Scientist: Let's start with the sequences. The target is a DUF4242 domain-containing protein from Leptolyngbya, possibly just one domain of it: MSLVIVETVAEQPLTDAYLEEAVEIALPCLQARGITWLHSLLSRDRAQMICLYDSPDAATVRNAYAHLGVQKRAIWSGEMIPNRSRPQPNSADRSVIEAHSPASSAPDWNRIHQQFSQCCRELGVNWLRSYLSLDRTSAVYELEGLDAETIRNVSRKLGTSFDRIWSAHLLMP
The binder is a 67-residue minibinder, and its starting sequence is: SEEEQLQKLRLAVIAYVRELRRAYPKYKELRRLIKENLTKLFGTEFTVEEQKRLFEKFKRDVEEVVG

Predicted starting complex, target first:
């Protein structure tokens, strides 16, 4: 079993009614393939979502998405890197940071991880965990929800190393 | 091709389920029947003929429950 991450971009806002229906249709297909839905991070504007699964492999998740006719931007296998700190989450609000790079120029993720950890300490940001792709080309950082000023400060300190930062709501099974 | 036909059938099943949910939003027994048939229709690979047969049976079972 491995961690599989799916990145989805929606053409229409992902309403609660749509998501309830989508889960009802998708869950039987996922369960039949031995896929467990762990949680999802839905953007505040409901235009994108990251879903996390426990699955035999990424191909199993890809097959399920193909059969359901569900669009996705990316599917990758990864590992979860927990923050050694013991955060006490107050809400389902999250902030998500995405980083991508080509395999031919894969960065030193240990160094990037140290820089990110230092940034979080300096800004008082509660970094909960991260997900790093097995091929080392993608990373997703899950943080406790941040206000707009803090998001700007994080963006400024991280510079151009990270692709996107967005606000999210945690969705659980 | 066979894969194209299978995908058309999968999408038809999904469309049918959405229609049923709209027509019978609070029908508990129907929701159970839908879940059972989605498990069958999406959990195992079938030939086109096998999937057609299972889909027709699903429709008949629905008619029995709601009729």
Where do they meet?

Colleague: On the target, the site is mostly helical: Tyr18, Glu21, Ala22, Glu24, Ile25, Pro28, Cys29, Gln31, Ala32, Arg33, Ala66, His67 and Leu68, plus Gly69 in a loop. It has a greasy middle around Ile25 and Leu68 and an acidic edge at Glu21 and Glu24. The binder covers it with its first two helices. On helix 1, Gln7's side chain hydrogen-bonds to the backbone of Ala66, Arg10 lies against His67, Ile14 and Val17 cover Ile25, and Arg18 and Arg21 pair with the glutamates. On helix 2, Arg31 pairs with Glu24, Leu38 sits on Ile25 and Pro28, and Phe42 reaches Cys29, His67 and Leu68.

Scientist: How far can we trust any of this?

Colleague: Both the structures and the binding effects are computed, by scoring interfaces that a model generated; nothing here is measured.

Scientist: The starting design is the first parent, then. Would the mutant with glutamate 2 to arginine and arginine 21 to methionine bind better or worse?

Colleague: Far better, by prediction, so it becomes the parent. Residue 2 has no steady target contact before or after. Arg21 pairs with the target's Glu21 and Glu24; Met21 gives up those salt bridges but still lies against both and adds Ile25. The binder's Arg22 now pairs with Glu21. My inference is that a greasy side chain suits Ile25 while neighboring arginines still serve the acids. The two edits come together, though, so neither earns sole credit.

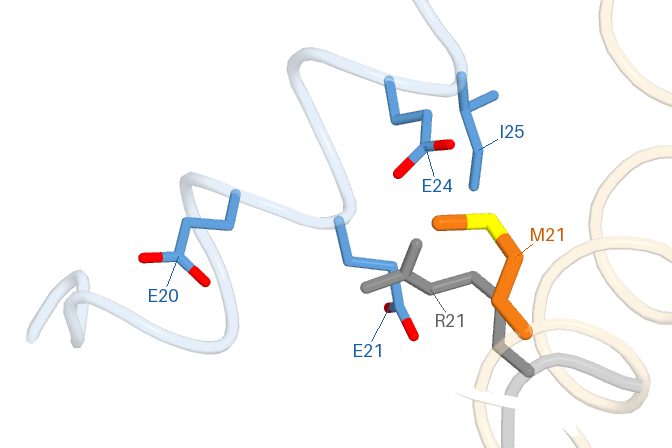
Close-up of arginine 21 to methionine, with the old side chain in gray, the new one in orange and the target's Glu20, Glu21, Glu24 and Ile25 in blue. Here and below, any dashes link polar atoms that lie close in one sampled model; the description keeps to bonds found in a majority of the models.

Scientist: On that new parent, does leucine 38 to tyrosine make a better binder?

Colleague: No, a much worse one is predicted, and the parent stays. Leu38, on helix 2, rests on the target's Ile25, Pro28 and Cys29. With tyrosine the model finds no interface it trusts, so the new contacts can't be read. Tyrosine is bulkier and carries a polar hydroxyl, which probably fits this greasy spot poorly.

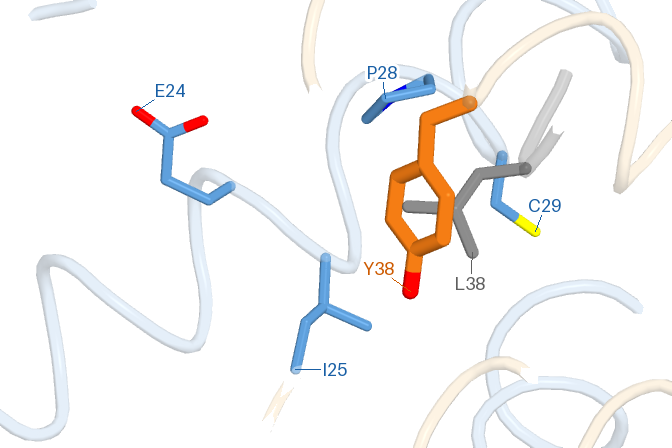
Close-up of leucine 38 to tyrosine, with the target's Glu24, Ile25, Pro28 and Cys29.

Scientist: Does pairing glutamate 3 to serine with leucine 11 to valine strengthen the hold on the target?

Colleague: No, binding is predicted to get far weaker, so the parent is unchanged. Both residues are on helix 1 and touch the target only lightly: Glu3 at His67, Leu11 at His67, Leu68 and Gly69. Their replacements keep no steady contact. Elsewhere Arg10 gains a hydrogen bond to His67, but Arg18 loses its salt bridge with Glu21 and Phe42 loses Leu68. Valine is smaller than leucine and may cover less, but the pair can't be separated.

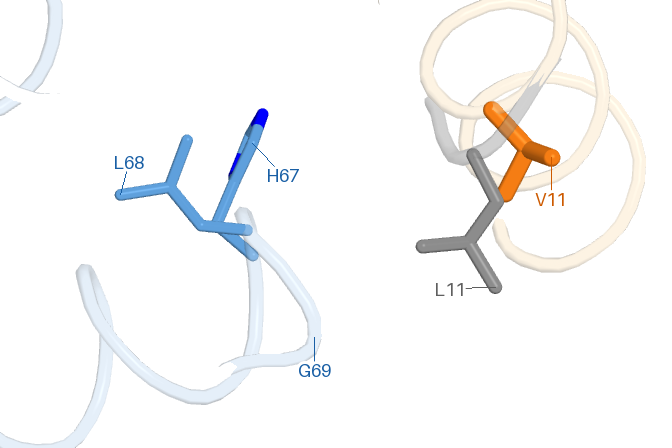
Close-up of leucine 11 to valine, with the target's His67, Leu68 and Gly69.

Scientist: What happens to affinity when lysine 35 to glutamate goes in?

Colleague: Predicted affinity falls a long way, and the parent stands. Lys35, on helix 2, lies against the target's Pro28. The glutamate mutant gives no dependable interface. The edit swaps a positive charge for a negative one at a site that already holds Glu21 and Glu24, so repulsion is a reasonable guess.

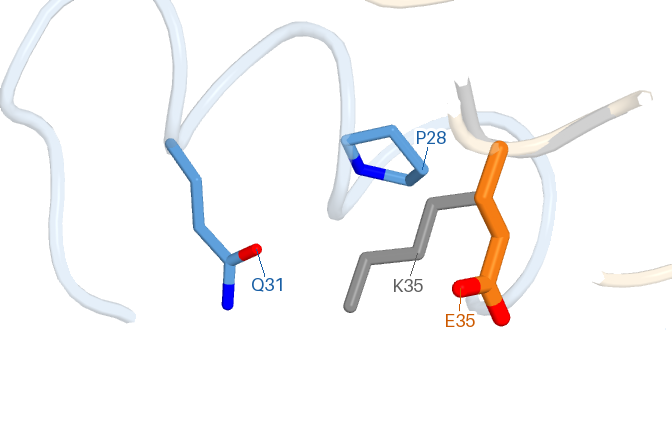
Close-up of lysine 35 to glutamate, laid onto the earlier design's pose, with the target's Pro28 and Gln31.

Scientist: Evaluate arginine 18 to leucine: better, worse or equivalent?

Colleague: A much worse binder, by prediction; the parent holds. Arg18 sits mid-helix 1, packed against the target's Glu21 and Ile25 and salt-bridged to Glu21. Leucine could still suit Ile25, but it has no charge to offer Glu21, which is the likely cost. The model reaches no reliable arrangement for it.

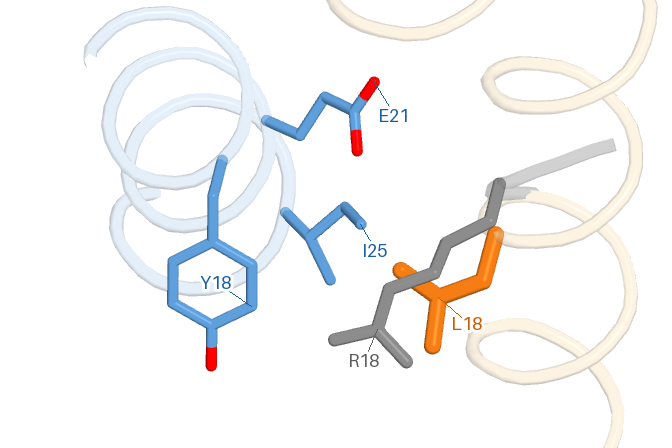
Close-up of arginine 18 to leucine, with the target's Tyr18, Glu21 and Ile25.

Scientist: Tell me plainly whether isoleucine 14 to aspartate helps or harms.

Colleague: It harms, severely, in the predictions, and the parent remains. Ile14 on helix 1 packs against Ile25 and Leu68, both greasy. Aspartate brings a charge to that patch, where water would suit it better, and the modelled interface is no longer convincing.

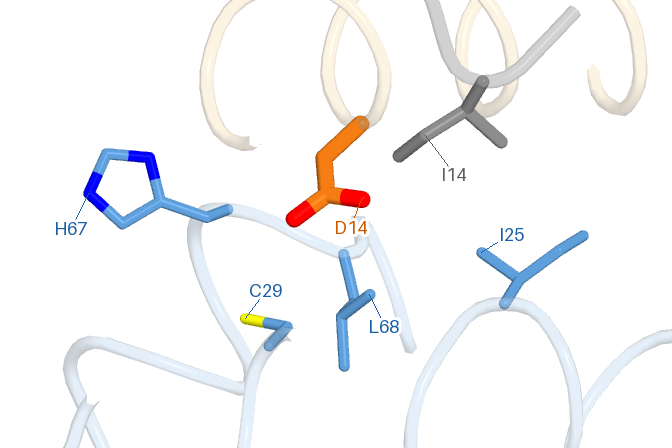
Close-up of isoleucine 14 to aspartate, with the target's Ile25, Cys29, His67 and Leu68.

Scientist: Would the mutant with arginine 18 to histidine and methionine 21 to lysine bind better or worse than the parent?

Colleague: Far worse, it is predicted, so no change of parent. Arg18 supplies the salt bridge to Glu21, and Met21 covers Glu21, Glu24 and Ile25. No pose is trustworthy afterward. Histidine is shorter than arginine and mostly uncharged at neutral pH, so it probably replaces that salt bridge poorly. Lysine 21 brings a positive charge near two acids, yet the pair still fails; which edit costs more is unknown.

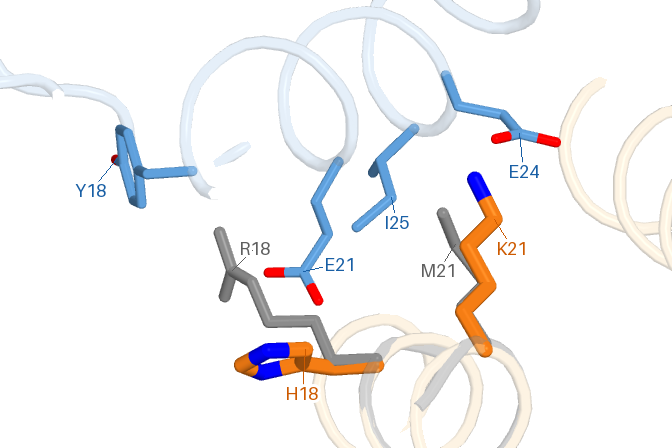
Close-up of methionine 21 to lysine and arginine 18 to histidine, laid onto the earlier design's pose, with the target's Tyr18, Glu21, Glu24 and Ile25.

Scientist: Does combining isoleucine 14 to valine with leucine 38 to methionine make a better binder?

Colleague: No, a far worse one is expected, and the parent stays. The contacts look surprisingly intact. Val14 still covers Ile25 and Leu68, and Met38 still covers Ile25 and Pro28, losing only Cys29. Gln7 loses its hydrogen bond to the backbone of His67, and Arg10 gains one to His67 but ends up near the target's Arg33, a like charge. Those shifts may cost something, but they don't account for so large a drop.

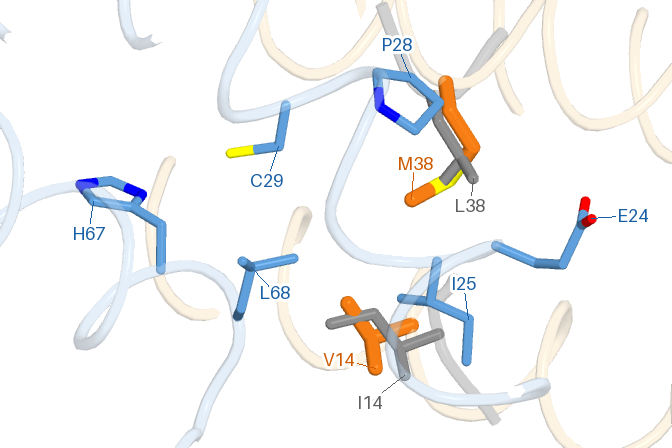
Close-up of leucine 38 to methionine and isoleucine 14 to valine, with the target's Glu24, Ile25, Pro28, Cys29, His67 and Leu68.

Scientist: Does arginine 22 to methionine, together with lysine 35 to arginine, strengthen the hold?

Colleague: No, predicted binding stays roughly where it was, so the parent is kept. Arg22 pairs with the target's Glu21, and Met22 only grazes it. Meanwhile Arg35 trades Lys35's packing on Pro28 for a salt bridge with Glu24. One salt bridge goes and another arrives, which may be why the result is level.

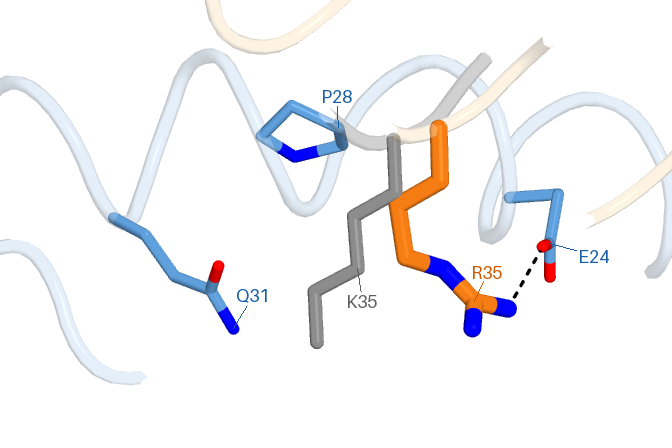
Close-up of lysine 35 to arginine, with the target's Glu24, Pro28 and Gln31.

Scientist: What happens to affinity with arginine 53 to glutamate?

Colleague: Predicted affinity falls, though less drastically than in the heavy losses so far; the parent stands. Residue 53 is on helix 3 and has no steady target contact with either side chain. The only recorded shift is Leu38 losing Cys29. The contacts don't explain the drop.

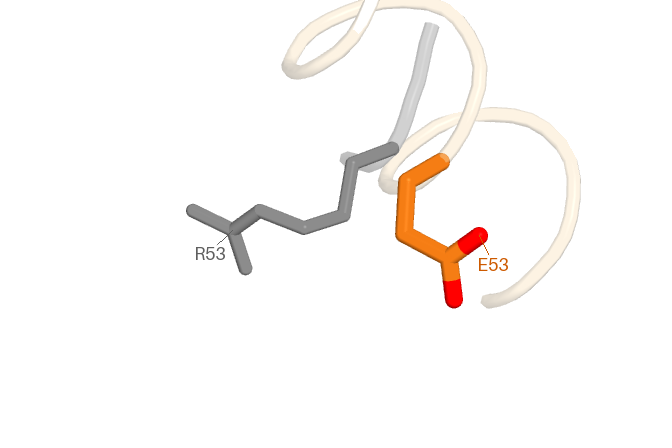
Close-up of arginine 53 to glutamate, with no target residue close enough to be drawn.

Scientist: Evaluate glutamine 7 to histidine with phenylalanine 42 to glutamate.

Colleague: A far worse binder, by prediction, and the parent is unchanged. Gln7's side chain hydrogen-bonds to the backbone of Ala66 and His67. Phe42's ring covers Cys29, His67 and Leu68, while its own backbone hydrogen-bonds to Arg33. The model can't place the mutant reliably. Putting a charged glutamate where a large aromatic ring covers Leu68 is a likely cost, but the histidine edit may contribute too.

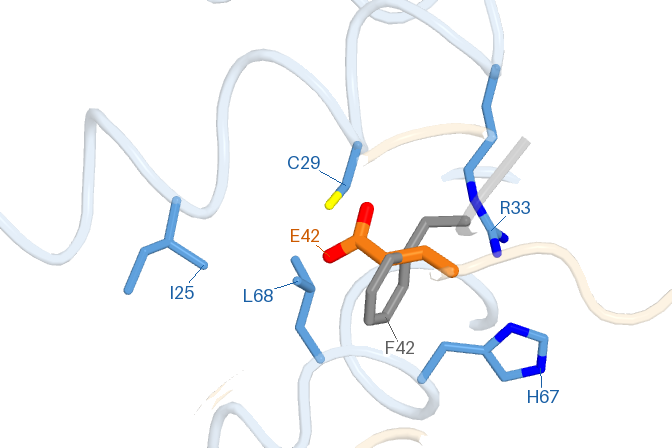
Close-up of phenylalanine 42 to glutamate, laid onto the earlier design's pose, with the target's Ile25, Cys29, Arg33, His67 and Leu68.

Scientist: Does arginine 10 to glutamate help or harm?

Colleague: It harms, and badly, in the predictions; the parent remains. Arg10, on helix 1, lies along the target's His67. Glutamate is shorter and lacks arginine's broad end group, so it probably covers His67 less well. No credible interface emerges to check that against.

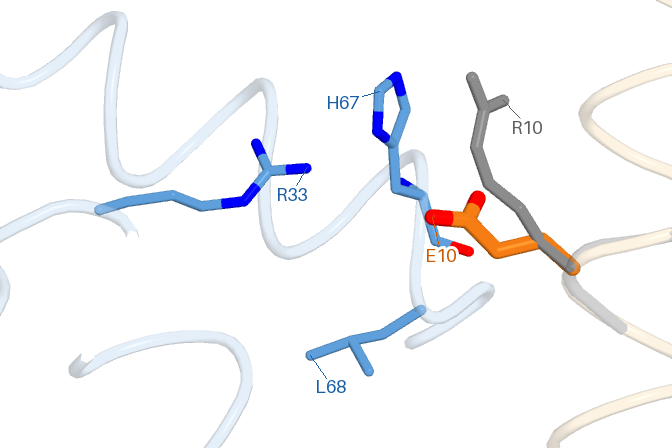
Close-up of arginine 10 to glutamate, laid onto the earlier design's pose, with the target's Arg33, His67 and Leu68.

Scientist: Would the arginine 18 to asparagine mutant bind better or worse?

Colleague: Far worse, as predicted, so the parent holds. Arg18 is still the partner of Glu21 and a neighbor of Ile25. Asparagine is polar but short and uncharged, so polarity alone apparently can't stand in for the salt bridge. Again, the modelled pose is too uncertain to read.

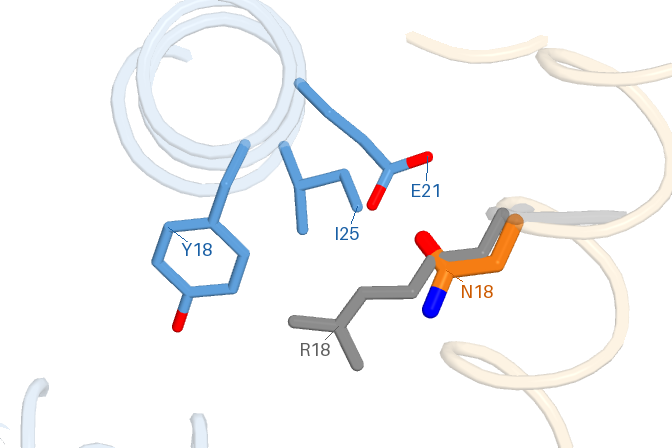
Close-up of arginine 18 to asparagine, laid onto the earlier design's pose, with the target's Tyr18, Glu21 and Ile25.

Scientist: Does leucine 38 to proline make a better binder?

Colleague: No, a much worse one is predicted, and the parent stays. Leu38 covers Ile25, Pro28 and Cys29 from within helix 2. Proline tends to disrupt helices, so it probably disturbs the scaffold as well as removing leucine's bulk. The model offers no firm interface.

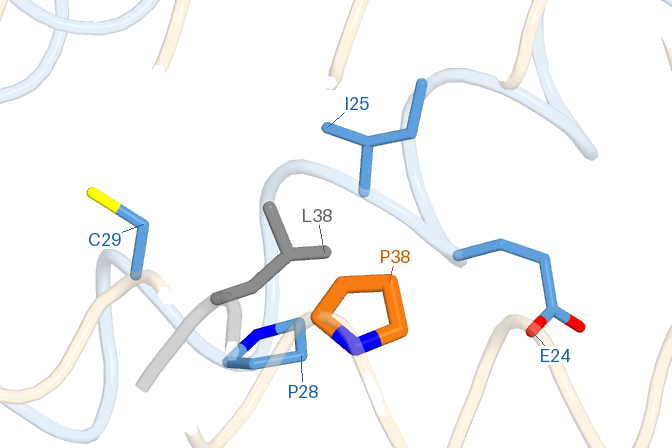
Close-up of leucine 38 to proline, with the target's Glu24, Ile25, Pro28 and Cys29.

Scientist: Does threonine 39 to serine strengthen the hold?

Colleague: Yes, binding is predicted to strengthen, by a clear but not huge margin, and this mutant becomes the parent. Thr39 on helix 2 lightly touches the target's Pro28 and Ala32; Ser39 keeps only the light touch on Pro28. Around it, Phe42 gains Pro28, Arg22 now packs on Glu21, and Arg18 shifts its packing from Glu21 to Tyr18. Lys35 loses Pro28, and Leu38 loses Cys29. Serine is smaller, which may let the neighbors resettle, but with contacts both won and lost that is tentative.

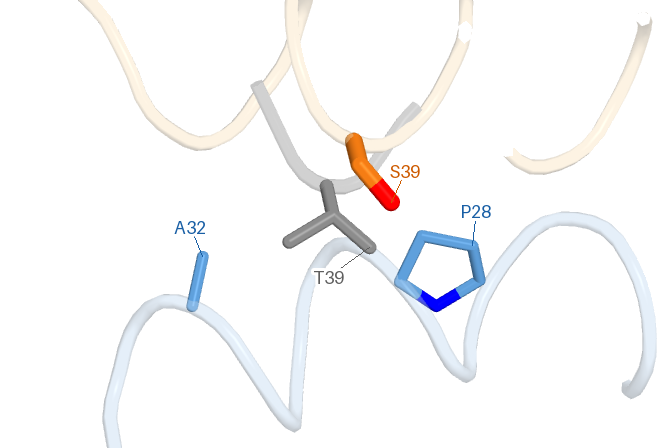
Close-up of threonine 39 to serine, with the target's Pro28 and Ala32.

Scientist: On this new parent, what happens to affinity with glutamine 7 to histidine plus methionine 21 to tyrosine?

Colleague: Predicted affinity drops sharply, and the parent stands. Gln7 bonds to the backbone of Ala66 and His67, and Met21 covers Glu21, Glu24 and Ile25. Neither replacement can be placed with confidence. Tyrosine's rigid ring may fit less easily than flexible methionine, but either edit could be responsible.

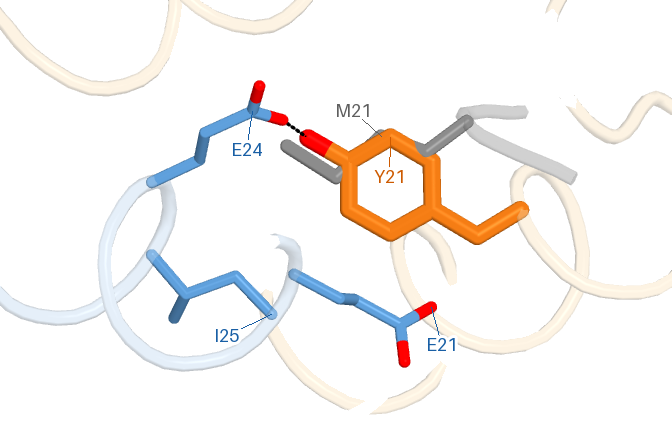
Close-up of methionine 21 to tyrosine, with the target's Glu21, Glu24 and Ile25.

Scientist: Evaluate arginine 18 to tyrosine with methionine 21 to histidine.

Colleague: A far worse binder is predicted; the parent is unchanged. The binder's Arg18 packs on the target's Tyr18 and Ile25 and pairs with Glu21. A tyrosine there is aromatic but uncharged, so the salt bridge is probably the loss that matters. Histidine 21 is also less greasy than methionine, and the two effects can't be untangled without a reliable pose.

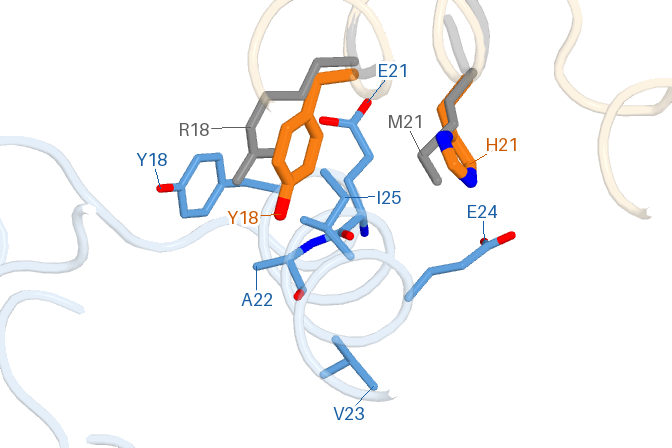
Close-up of arginine 18 to tyrosine and methionine 21 to histidine, laid onto the earlier design's pose, with the target's Tyr18, Glu21, Ala22, Val23, Glu24 and Ile25.

Scientist: Does glutamine 7 to asparagine with methionine 21 to tyrosine help or harm?

Colleague: It harms, by a wide margin, in the predictions, and the parent stays. Asparagine keeps glutamine's amide but is shorter, so it may not reach the backbone of Ala66 and His67. Tyrosine replaces Met21 here too, so the blame is shared, and the model settles on nothing firm.

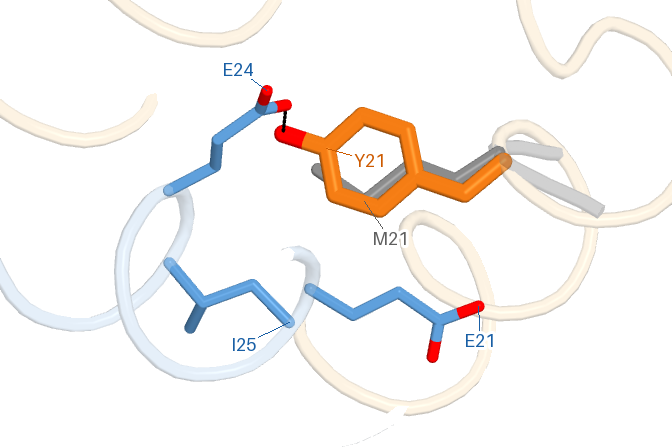
Close-up of methionine 21 to tyrosine, with the target's Glu21, Glu24 and Ile25.

Scientist: So which design stands at the end?

Colleague: The threonine 39 to serine mutant, which also carries arginine 2 and methionine 21. It is predicted to bind far better than the starting design, through a confidently modelled interface. Its sequence is: SREEQLQKLRLAVIAYVRELMRAYPKYKELRRLIKENLSKLFGTEFTVEEQKRLFEKFKRDVEEVVG

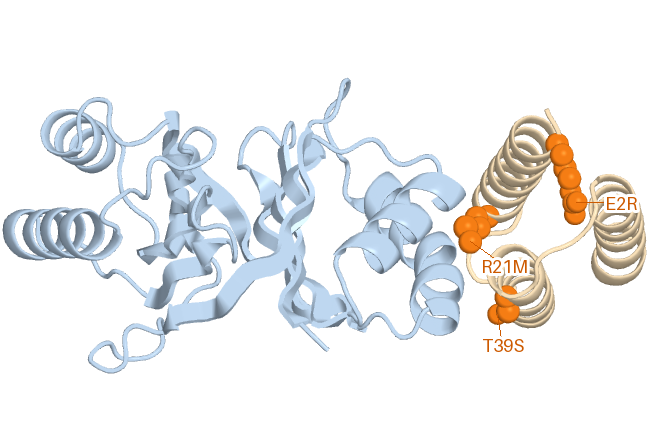
The whole final complex, with the target in pale blue, the binder in pale orange and the side chains that differ from the start as orange spheres.

Scientist: What does this target want from a binder?

Colleague: The predictions favor a greasy core with positive charge beside it. For the core, keep Ile14 and Leu38 against Ile25, with Ile14 also on Leu68 and Leu38 on Pro28. Aspartate at 14, and tyrosine or proline at 38, each fail alone; even the mild valine and methionine swaps fail as a pair. Phe42 appears to want its large aromatic ring, though its glutamate test came with a change at Gln7.

For the acidic edge, keep arginine at 18 to pair with Glu21. Leucine and asparagine fail there alone, and histidine and tyrosine fail in company. Arg31 pairs with Glu24 but is never tested. At 35, avoid glutamate; arginine looks tolerable, judging from a paired edit. Not every contact near an acid needs a charge, since methionine at 21 seems to suit the mixed surface of Glu21, Glu24 and Ile25, although every test there is paired.

At the other end, keep Arg10 over His67, and preferably Gln7 for the backbone of Ala66 and His67, with the caution that Gln7 is never changed alone. Finally, don't ignore light contacts or distant residues: serine at 39 is favored, and glutamate at 53 is not, even though the contacts explain neither fully.